The binder in this story, an antibody Fv, covered a largely helical surface with short stretches of loop alongside. That surface belonged to a carrier domain-containing protein from Nonomuraea. Every structure and every change in binding came from computer prediction, and nothing was measured at the bench.

Target sequence: MRPDAEVERVVSRVLSELLDGMDVDPTVPFFRLGATSLTLVRAHVRLTELLDPRLTVVDLFNHPTIRQLALHITERRAEGPPPAPAGNGDATARRAQARRLARLKAEESTR

Starting binder: VH: DVQLQESGPGLVKPSQSLSLTCTVTGYSITSLYLDNWIRQFPGNELEWMGYIIFAEITNYNPSLKSRISITRDTSKNQFFLQLNPVTTEDTATYYCARIDLYKEEIAYWGQGTLVTVSA VL: DIKMTQSPSLMSASPGEKVTMTCSASSSVSYIYWYQQKPRSSPKPWIYLTSKLASGVPARFSGSGSGTSYSLTISSMEAEDAATYYCQQASGDHFTFGAGTKLEIK

Modelled complex:
Amino acid sequence: MRPDAEVERVVSRVLSELLDGMDVDPTVPFFRLGATSLTLVRAHVRLTELLDPRLTVVDLFNHPTIRQLALHITERRAEGPPPAPAGNGDATARRAQARRLARLKAEESTR
Amino acid sequence: DVQLQESGPGLVKPSQSLSLTCTVTGYSITSLYLDNWIRQFPGNELEWMGYIIFAEITNYNPSLKSRISITRDTSKNQFFLQLNPVTTEDTATYYCARIDLYKEEIAYWGQGTLVTVSA
Amino acid sequence: DIKMTQSPSLMSASPGEKVTMTCSASSSVSYIYWYQQKPRSSPKPWIYLTSKLASGVPARFSGSGSGTSYSLTISSMEAEDAATYYCQQASGDHFTFGAGTKLEIK
Repeated sequence: MRPDAEVERVVSRVLSELLDGMDVDPTVPFFRLGATSLTLVRAHVRLTELLDPRLTVVDLFNHPTIRQLALHITERRAEGPPPAPAGNGDATARRAQARRLARLKAEESTR
Repeated sequence: DVQLQESGPGLVKPSQSLSLTCTVTGYSITSLYLDNWIRQFPGNELEWMGYIIFAEITNYNPSLKSRISITRDTSKNQFFLQLNPVTTEDTATYYCARIDLYKEEIAYWGQGTLVTVSA
Repeated sequence: DIKMTQSPSLMSASPGEKVTMTCSASSSVSYIYWYQQKPRSSPKPWIYLTSKLASGVPARFSGSGSGTSYSLTISSMEAEDAATYYCQQASGDHFTFGAGTKLEIK
């Protein structure tokens, strides 16, 4: 299954810009492209502005290639927005994001 | 309105540990912050030392990687620098700085604290 | 690490003169930041994202550039503009500063 071409193009452009203009292979995991934890946080900020305001940092770790992330965003658009009663998730969401980032940084170190 | 203030000893002996605290006020709970340490040597050269994001994700200047630790206490709205061991070449003005990732990465700097490393 | 080279290291200008200083990166970056520092003060954000003026910065300042070549320009020098200006790359996860340009008033 393939993501919407515009979505994949935007995701690809954001990652390329954050990696200093690198040609980015949409099938390669972000950390193999040279992305760091800061790269992914910056990408999250830009992609929430450009594509989907409900996107979380955790989504980038769960879908760790341009292709996979673009497909996730494409599928969520097709499903429509869930109700937004709880807001941004505050301290609990921040702790969850920190745990996920720490695990991925540890995986980065064990290459 | 975010304000940062460095604190700690101004004089440290060679081979010992340098420990500094940055206290932050005017903090937004819904924003994402990089908490940085930067130093300025007597010749005015600026050096980024490292940052912490969240409570535990760090990135350090490779030149300091074996000697530096940055930690954060969110309950006190503080973050900390430890540099161990130090030499006279670590004499500098030390700044803490907070970068707001949701506000175009604008940095809020403390006033700086001079640390002299001398026998 | 991306090395940032500022030129000149020292310059003087009379009131009303146009001032231009440069910042070169050792490899391509997406944008840079500029800081102004006066004696006994911390660096102050001056220009961000290459060309956007920080709050309170006079309109006589501008920033431009792309790739490896960037500049800060003052259209008409004022005495209060005498300071040291630092550029910083922010494209990677290791931030690096230039050595600074000291601008003096004649």

Binder residues carry H: for the heavy chain or L: for the light chain, numbered sequentially along each, and residues without a prefix belong to the target. Each mutant was built on, and compared with, the best design so far, called the parent sequence.

## Mutant 1: H:Tyr102 and L:Gly92

The first mutant changed H:tyrosine 102 to aspartate in CDR-H3 and L:glycine 92 to leucine in CDR-L3. The starting design had no reliable binding pose, so neither old residue had known partners. The mutant was predicted to bind less avidly than the parent sequence. It did not settle on the target either, leaving no contacts to explain the decline.

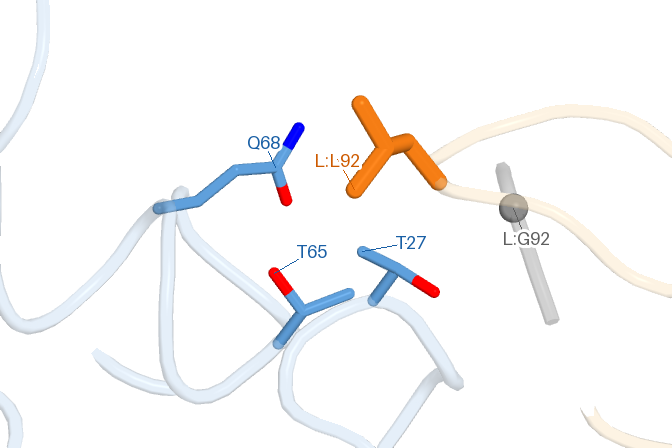
L:glycine 92 to leucine with target Thr27, Thr65 and Gln68; in all close-ups the old side chain is gray, the new one orange and the target's residues blue. Here and below, any dashes link polar atoms that lie close in one sampled model; only those that persist from model to model count as bonds in the text.

## Mutant 2: H:Glu56 and L:Ala90

Next came H:glutamate 56 to glycine in CDR-H2 and L:alanine 90 to aspartate in CDR-L3, again with no known contacts. The change hurt predicted binding. The pose stayed uncertain, and the loss could not be assigned to either replacement.

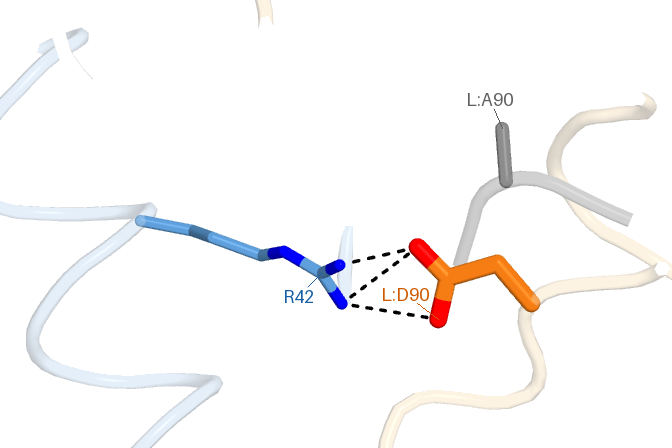
L:alanine 90 to aspartate with target Arg42.

## Mutant 3: H:Glu105

Changing H:glutamate 105 to tryptophan traded an acid for a large aromatic ring in the still unplaced CDR-H3. The computed consequence was weakened binding. Without a credible pose, it was unclear whether lost charge or added bulk mattered.

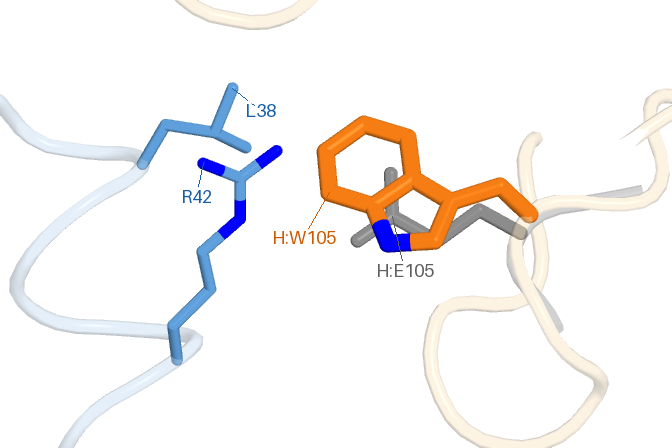
H:glutamate 105 to tryptophan with target Leu38 and Arg42.

## Mutant 4: H:Tyr51 and L:Ser28

This mutant combined H:tyrosine 51 to arginine in CDR-H2 with L:serine 28 to proline in CDR-L1, neither at a position with established contacts. It was expected to bind less avidly than the parent sequence. Again no dependable pose emerged to suggest why.

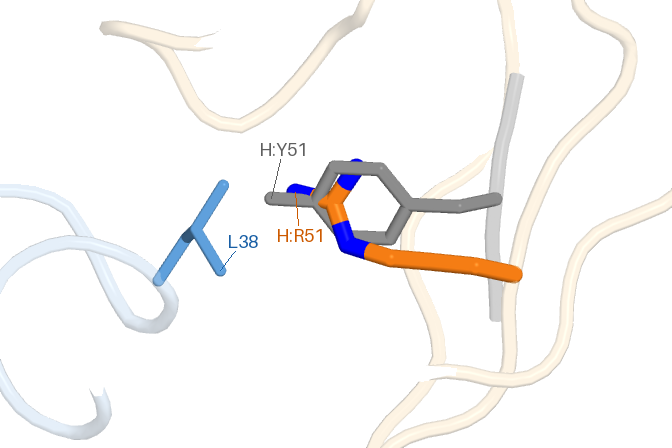
H:tyrosine 51 to arginine with target Leu38.

## Mutant 5: L:Ala90

The starting sequence was changed from L:alanine 90 to leucine, at a CDR-L3 position with no defined partner. The replacement helped predicted binding, and the mutant became the parent sequence.

A credible pose now appeared, with the backbone of L:Leu90 hydrogen-bonded to Arg42. Since that bond needs no particular side chain, leucine may have helped indirectly, by favoring a suitable loop shape.

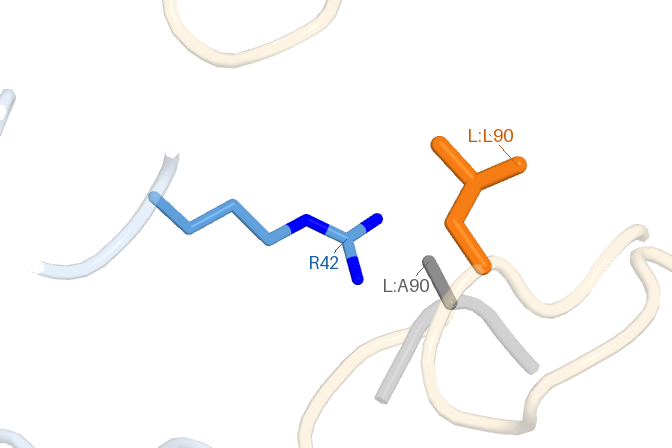
L:alanine 90 to leucine with target Arg42.

## Mutant 6: H:Leu101 and L:Ser91

Here the replacements were H:leucine 101 to phenylalanine and L:serine 91 to tyrosine. The leucine, in CDR-H3, had rested against Val41, while the serine, in CDR-L3, had grazed Asp20 and Arg42. The predicted consequence was greatly weakened binding. The pose was lost, perhaps because one or both rings needed more room than the interface offered.

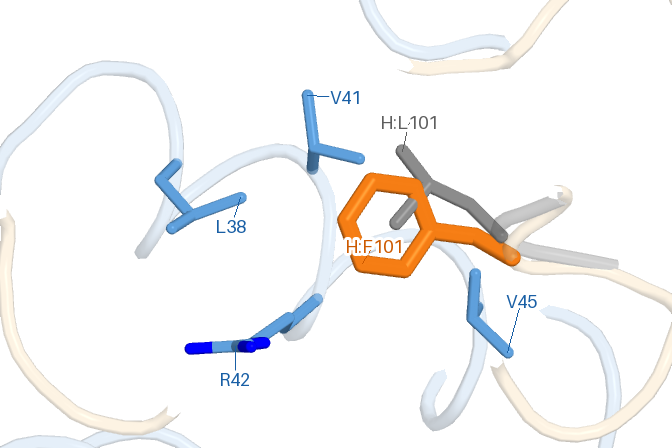
H:leucine 101 to phenylalanine with target Leu38, Val41, Arg42 and Val45.

## Mutant 7: H:Ile53 and L:Phe95

This mutant paired H:isoleucine 53 to valine in CDR-H2 with L:phenylalanine 95 to tryptophan in CDR-L3. The old residues had packed against Val41 and Leu38, respectively. It was predicted to bind far less avidly than the parent sequence, and it had no reliable pose. Nonpolar packing depends on shape, so valine may have left a gap, or tryptophan may have crowded Leu38.

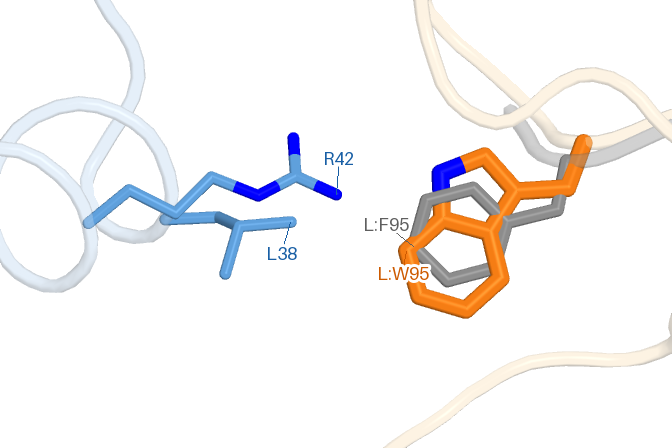
L:phenylalanine 95 to tryptophan with target Leu38 and Arg42.

## Mutant 8: H:Leu32 and L:Leu90

In CDR-H1, H:leucine 32 to isoleucine altered a residue that had brushed Val41, His44 and Val45. Alongside it, L:leucine 90 to alanine restored the original residue at the backbone bond to Arg42. The change was about neutral for predicted binding, and the parent sequence stayed.

H:Ile32 kept those light contacts and also reached Arg94, while L:Ala90 kept the bond. The backbones of H:Thr30 and L:Ser91 gained bonds to Arg94 and Arg42, respectively, and L:Asp93 met Thr36, but H:Ile53 left Val41. L:Leu90 was evidently dispensable in this combination, possibly because the other gains compensated.

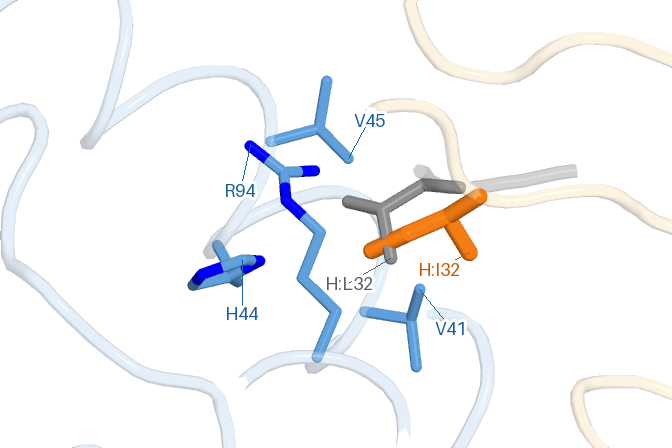
H:leucine 32 to isoleucine with target Val41, His44, Val45 and Arg94.

## Mutant 9: H:Leu34 and L:Val29

The next pair was H:leucine 34 to tryptophan in CDR-H1 and L:valine 29 to isoleucine in CDR-L1. The leucine had lain against Leu38, and the valine had only skimmed Asp20. The modelled consequence was sharply weakened binding, with no trustworthy pose. Crowding of Leu38 by tryptophan was a plausible cause, though that replacement was not tested alone.

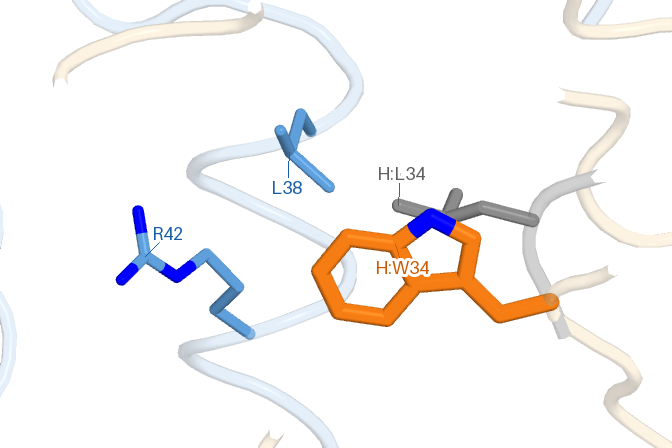
H:leucine 34 to tryptophan with target Leu38 and Arg42.

## Mutant 10: H:Phe54 and H:Ala55

Neighbors in CDR-H2 changed together: H:phenylalanine 54 to leucine and H:alanine 55 to phenylalanine. The old ring had covered Ala98 and Leu101, while the alanine had no lasting contact. The mutant was expected to bind more avidly than the parent sequence, and took its place.

The pose shifted. Both new residues packed against Leu101, and the backbone of H:Phe55 hydrogen-bonded to Lys105. H:Ile57 moved from Ala102 to Ser37, and H:Thr58 lost its backbone bond to Lys105. Together, the replacements may have buried the nonpolar Leu101 more fully.

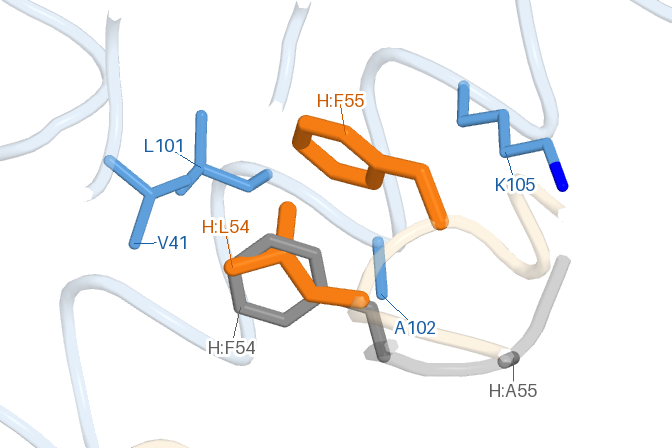
H:phenylalanine 54 to leucine and H:alanine 55 to phenylalanine with target Val41, Leu101, Ala102 and Lys105.

## Mutant 11: L:Val29 and L:Tyr31

In CDR-L1, L:valine 29 to lysine accompanied L:tyrosine 31 to phenylalanine. Neither old residue touched the target consistently at this stage. The change helped predicted binding, and both replacements were carried forward.

L:Lys29 packed against Asp20 and formed a salt bridge with it, while L:Phe31 leaned on Glu17. Between them, L:Ser30 now contacted Glu17 and hydrogen-bonded to its backbone. H:Glu105 gained a salt bridge to Arg46, although H:Ile57 left Ser37. A positive charge facing this acidic patch probably helped, but its share could not be separated from the phenylalanine's.

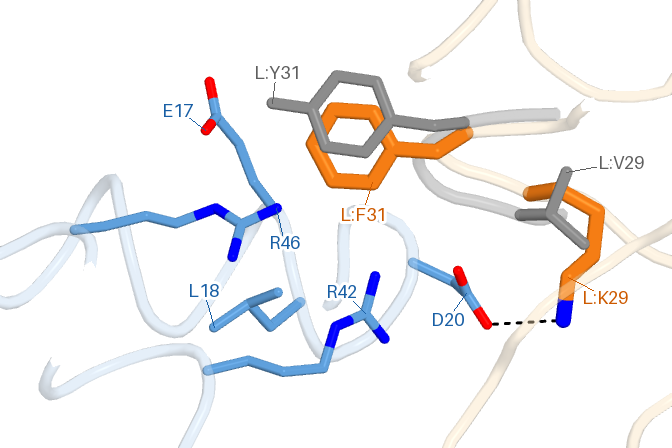
L:valine 29 to lysine and L:tyrosine 31 to phenylalanine with target Glu17, Asp20, Arg42 and Arg46.

## Mutant 12: H:Leu54 and H:Ile99

This mutant changed H:leucine 54 to tyrosine, where the old side chain had been packing against Ala98 and Leu101, and H:isoleucine 99 to leucine, a CDR-H3 position with no steady partner. The predicted consequence was strengthened binding, making this the new parent sequence.

H:Tyr54 only grazed Val41, Val57, Arg94 and Arg95, and H:Leu99 remained out of contact, so the benefit was probably indirect. H:Phe55 gained packing against Val41. H:Glu104 settled against Arg42 and formed a salt bridge with it, while H:Glu105 lost its bridges to Arg42 and Arg46.

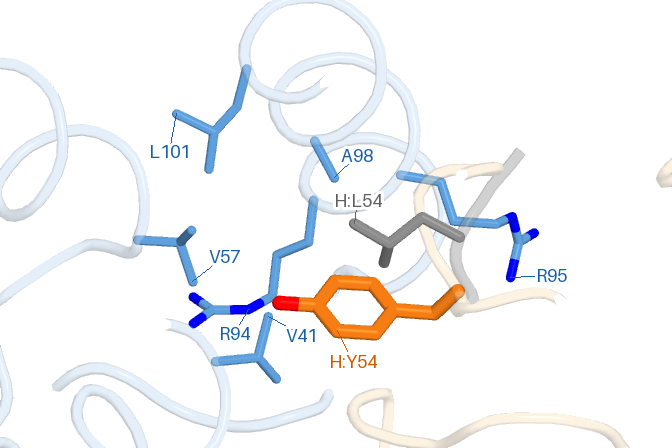
H:leucine 54 to tyrosine with target Val41, Val57, Arg94, Arg95, Ala98 and Leu101.

## Mutant 13: H:Tyr51 and L:Ser30

The replacements were H:tyrosine 51 to serine and L:serine 30 to phenylalanine. The tyrosine had packed against Leu38. The serine had nestled against Glu17, hydrogen-bonding to that residue's backbone and, through its own backbone, to Asp20.

The mutant was predicted to bind far less avidly than the parent sequence. No reliable pose remained. Uncovering Leu38 or swapping a small hydrogen-bonding side chain for a ring could each have been responsible.

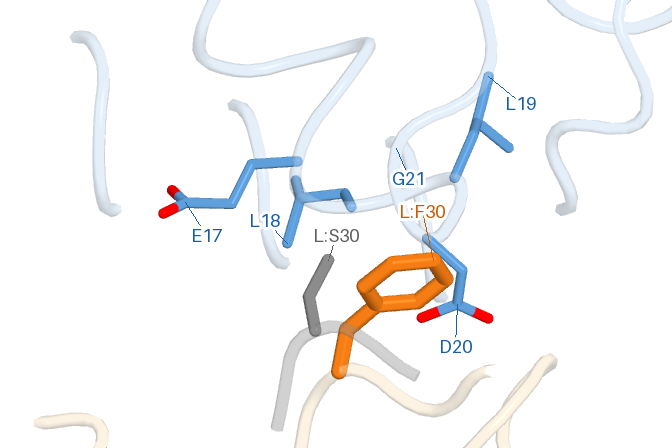
L:serine 30 to phenylalanine with target residues Glu17 through Gly21.

## Mutant 14: H:Ile53 and L:Lys29

Here H:isoleucine 53 to leucine joined L:lysine 29 to arginine. The isoleucine had by now drifted out of steady contact, while the lysine held its salt bridge with Asp20. The change helped computed binding, and the mutant became the parent sequence.

H:Leu53 packed against Val41, and L:Arg29 kept both the packing and the bridge at Asp20, though L:Asp93 lost its packing against Thr36. Leucine's different branching may have suited Val41, or arginine's broad charged tip may have gripped the carboxylate better.

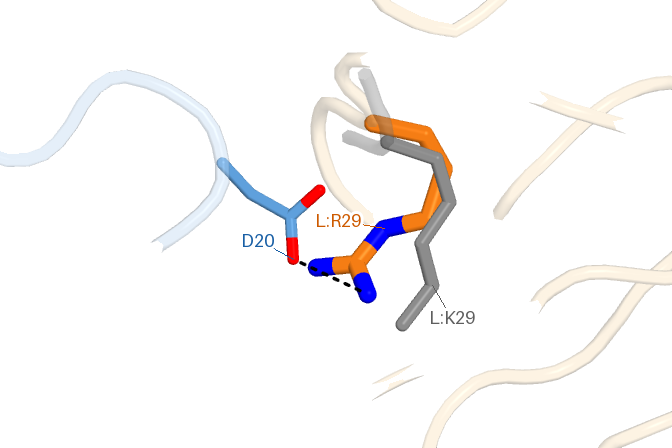
L:lysine 29 to arginine with target Asp20.

## Mutant 15: L:Arg29 and L:Ser30

The replacements L:arginine 29 to valine and L:serine 30 to tyrosine altered the residues that had bonded to Asp20 and Glu17. The predicted consequence was severely weakened binding, and the pose became unreliable. Valine could not form a salt bridge, but earlier parents had held a pose with it. That cast suspicion on the ring replacing L:Ser30, echoing mutant 13, although neither mutant isolated it.

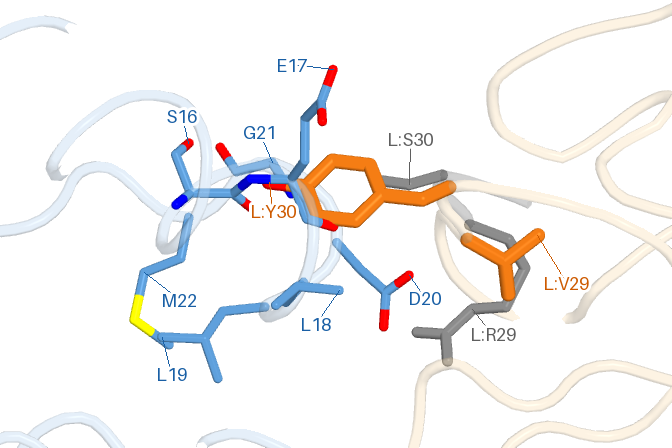
L:arginine 29 to valine and L:serine 30 to tyrosine with target residues Ser16 through Met22.

## Mutant 16: H:Tyr33 and L:Asp93

This mutant combined H:tyrosine 33 to serine in CDR-H1 with L:aspartate 93 to serine in CDR-L3. The tyrosine had no regular partner, and the aspartate just brushed Thr36. It was expected to bind about as well as the parent sequence, which was retained. H:Ser33 stayed clear of the target and L:Ser93 still brushed Thr36, suggesting that both positions were peripheral.

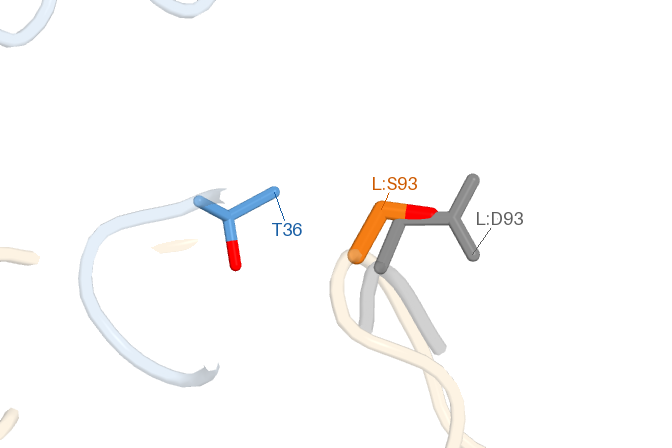
L:aspartate 93 to serine with target Thr36.

## Mutant 17: H:Leu34

Changing H:leucine 34 to alanine trimmed a side chain that had packed against Leu38. The replacement was roughly neutral for predicted binding and was not carried forward. Alanine made no steady contact, but H:Leu101 now reached Leu38 and may have compensated. Taken with mutant 9, this suggested that the position tolerated a gap better than extra bulk.

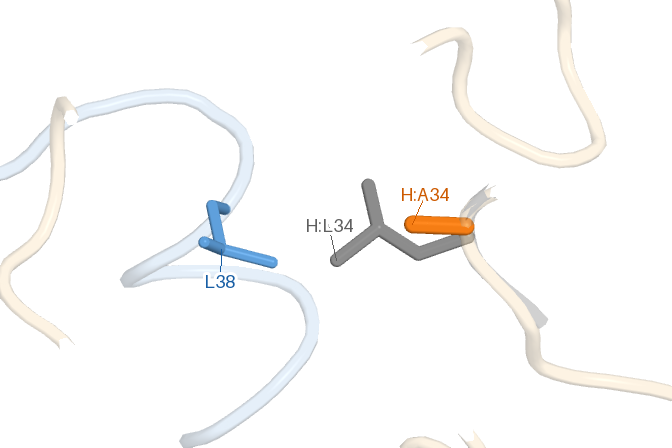
H:leucine 34 to alanine with target Leu38.

## The resulting design

Mutant 14 was the best overall, with a confidently modelled interface and far better predicted binding than the start. Its changes were H:Leu53, H:Tyr54, H:Phe55, H:Leu99, L:Arg29, L:Phe31 and L:Leu90.

Final binder: VH: DVQLQESGPGLVKPSQSLSLTCTVTGYSITSLYLDNWIRQFPGNELEWMGYILYFEITNYNPSLKSRISITRDTSKNQFFLQLNPVTTEDTATYYCARLDLYKEEIAYWGQGTLVTVSA VL: DIKMTQSPSLMSASPGEKVTMTCSASSSRSFIYWYQQKPRSSPKPWIYLTSKLASGVPARFSGSGSGTSYSLTISSMEAEDAATYYCQQLSGDHFTFGAGTKLEIK

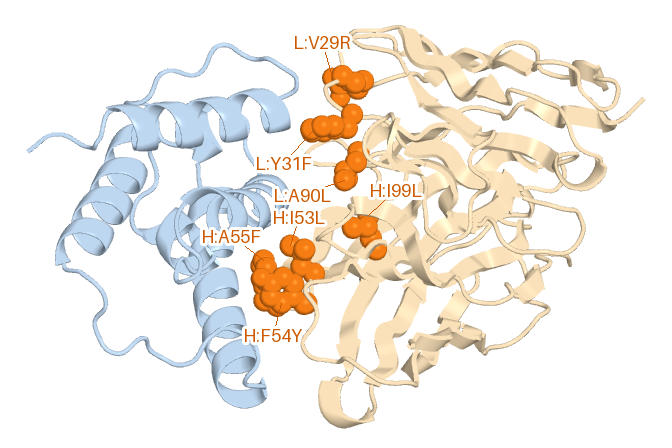
The whole final complex, with the target pale blue, the binder pale orange and the side chains that differ from the start as orange spheres.

## What this target wants

The predictions favored nonpolar or aromatic cover for the helix bearing Leu38, Val41 and Val45. H:Tyr51 and the replaceable H:Leu34 met Leu38, H:Leu53 and H:Leu101 met Val41, and H:Tyr102 met Val45. An aromatic ring at H:Phe55 spanned Val41, Ala98 and Leu101, with the aliphatic H:Ile57 reaching Ser37, Leu101 and Lys105.

Around that core, they favored complementary charges: an acid at H:Glu104 for Arg42 and Arg46, and a long basic side chain at L:Arg29 for Asp20. The small, polar L:Ser30 and aromatic L:Phe31 fitted against Glu17, and L:Leu90 packed against Arg42. Backbone hydrogen bonds from H:Thr58 to Lys105 and from L:Gly92 to Thr36 completed the interface.

The models argued against bulky rings in place of L:Ser30, H:Leu34, H:Leu101 or L:Ser91, against enlarging L:Phe95, and against shrinking H:Tyr51 or the residue at H:53. Each warning came from paired replacements, so none was established alone. H:Tyr33 and L:Asp93 appeared to leave more freedom.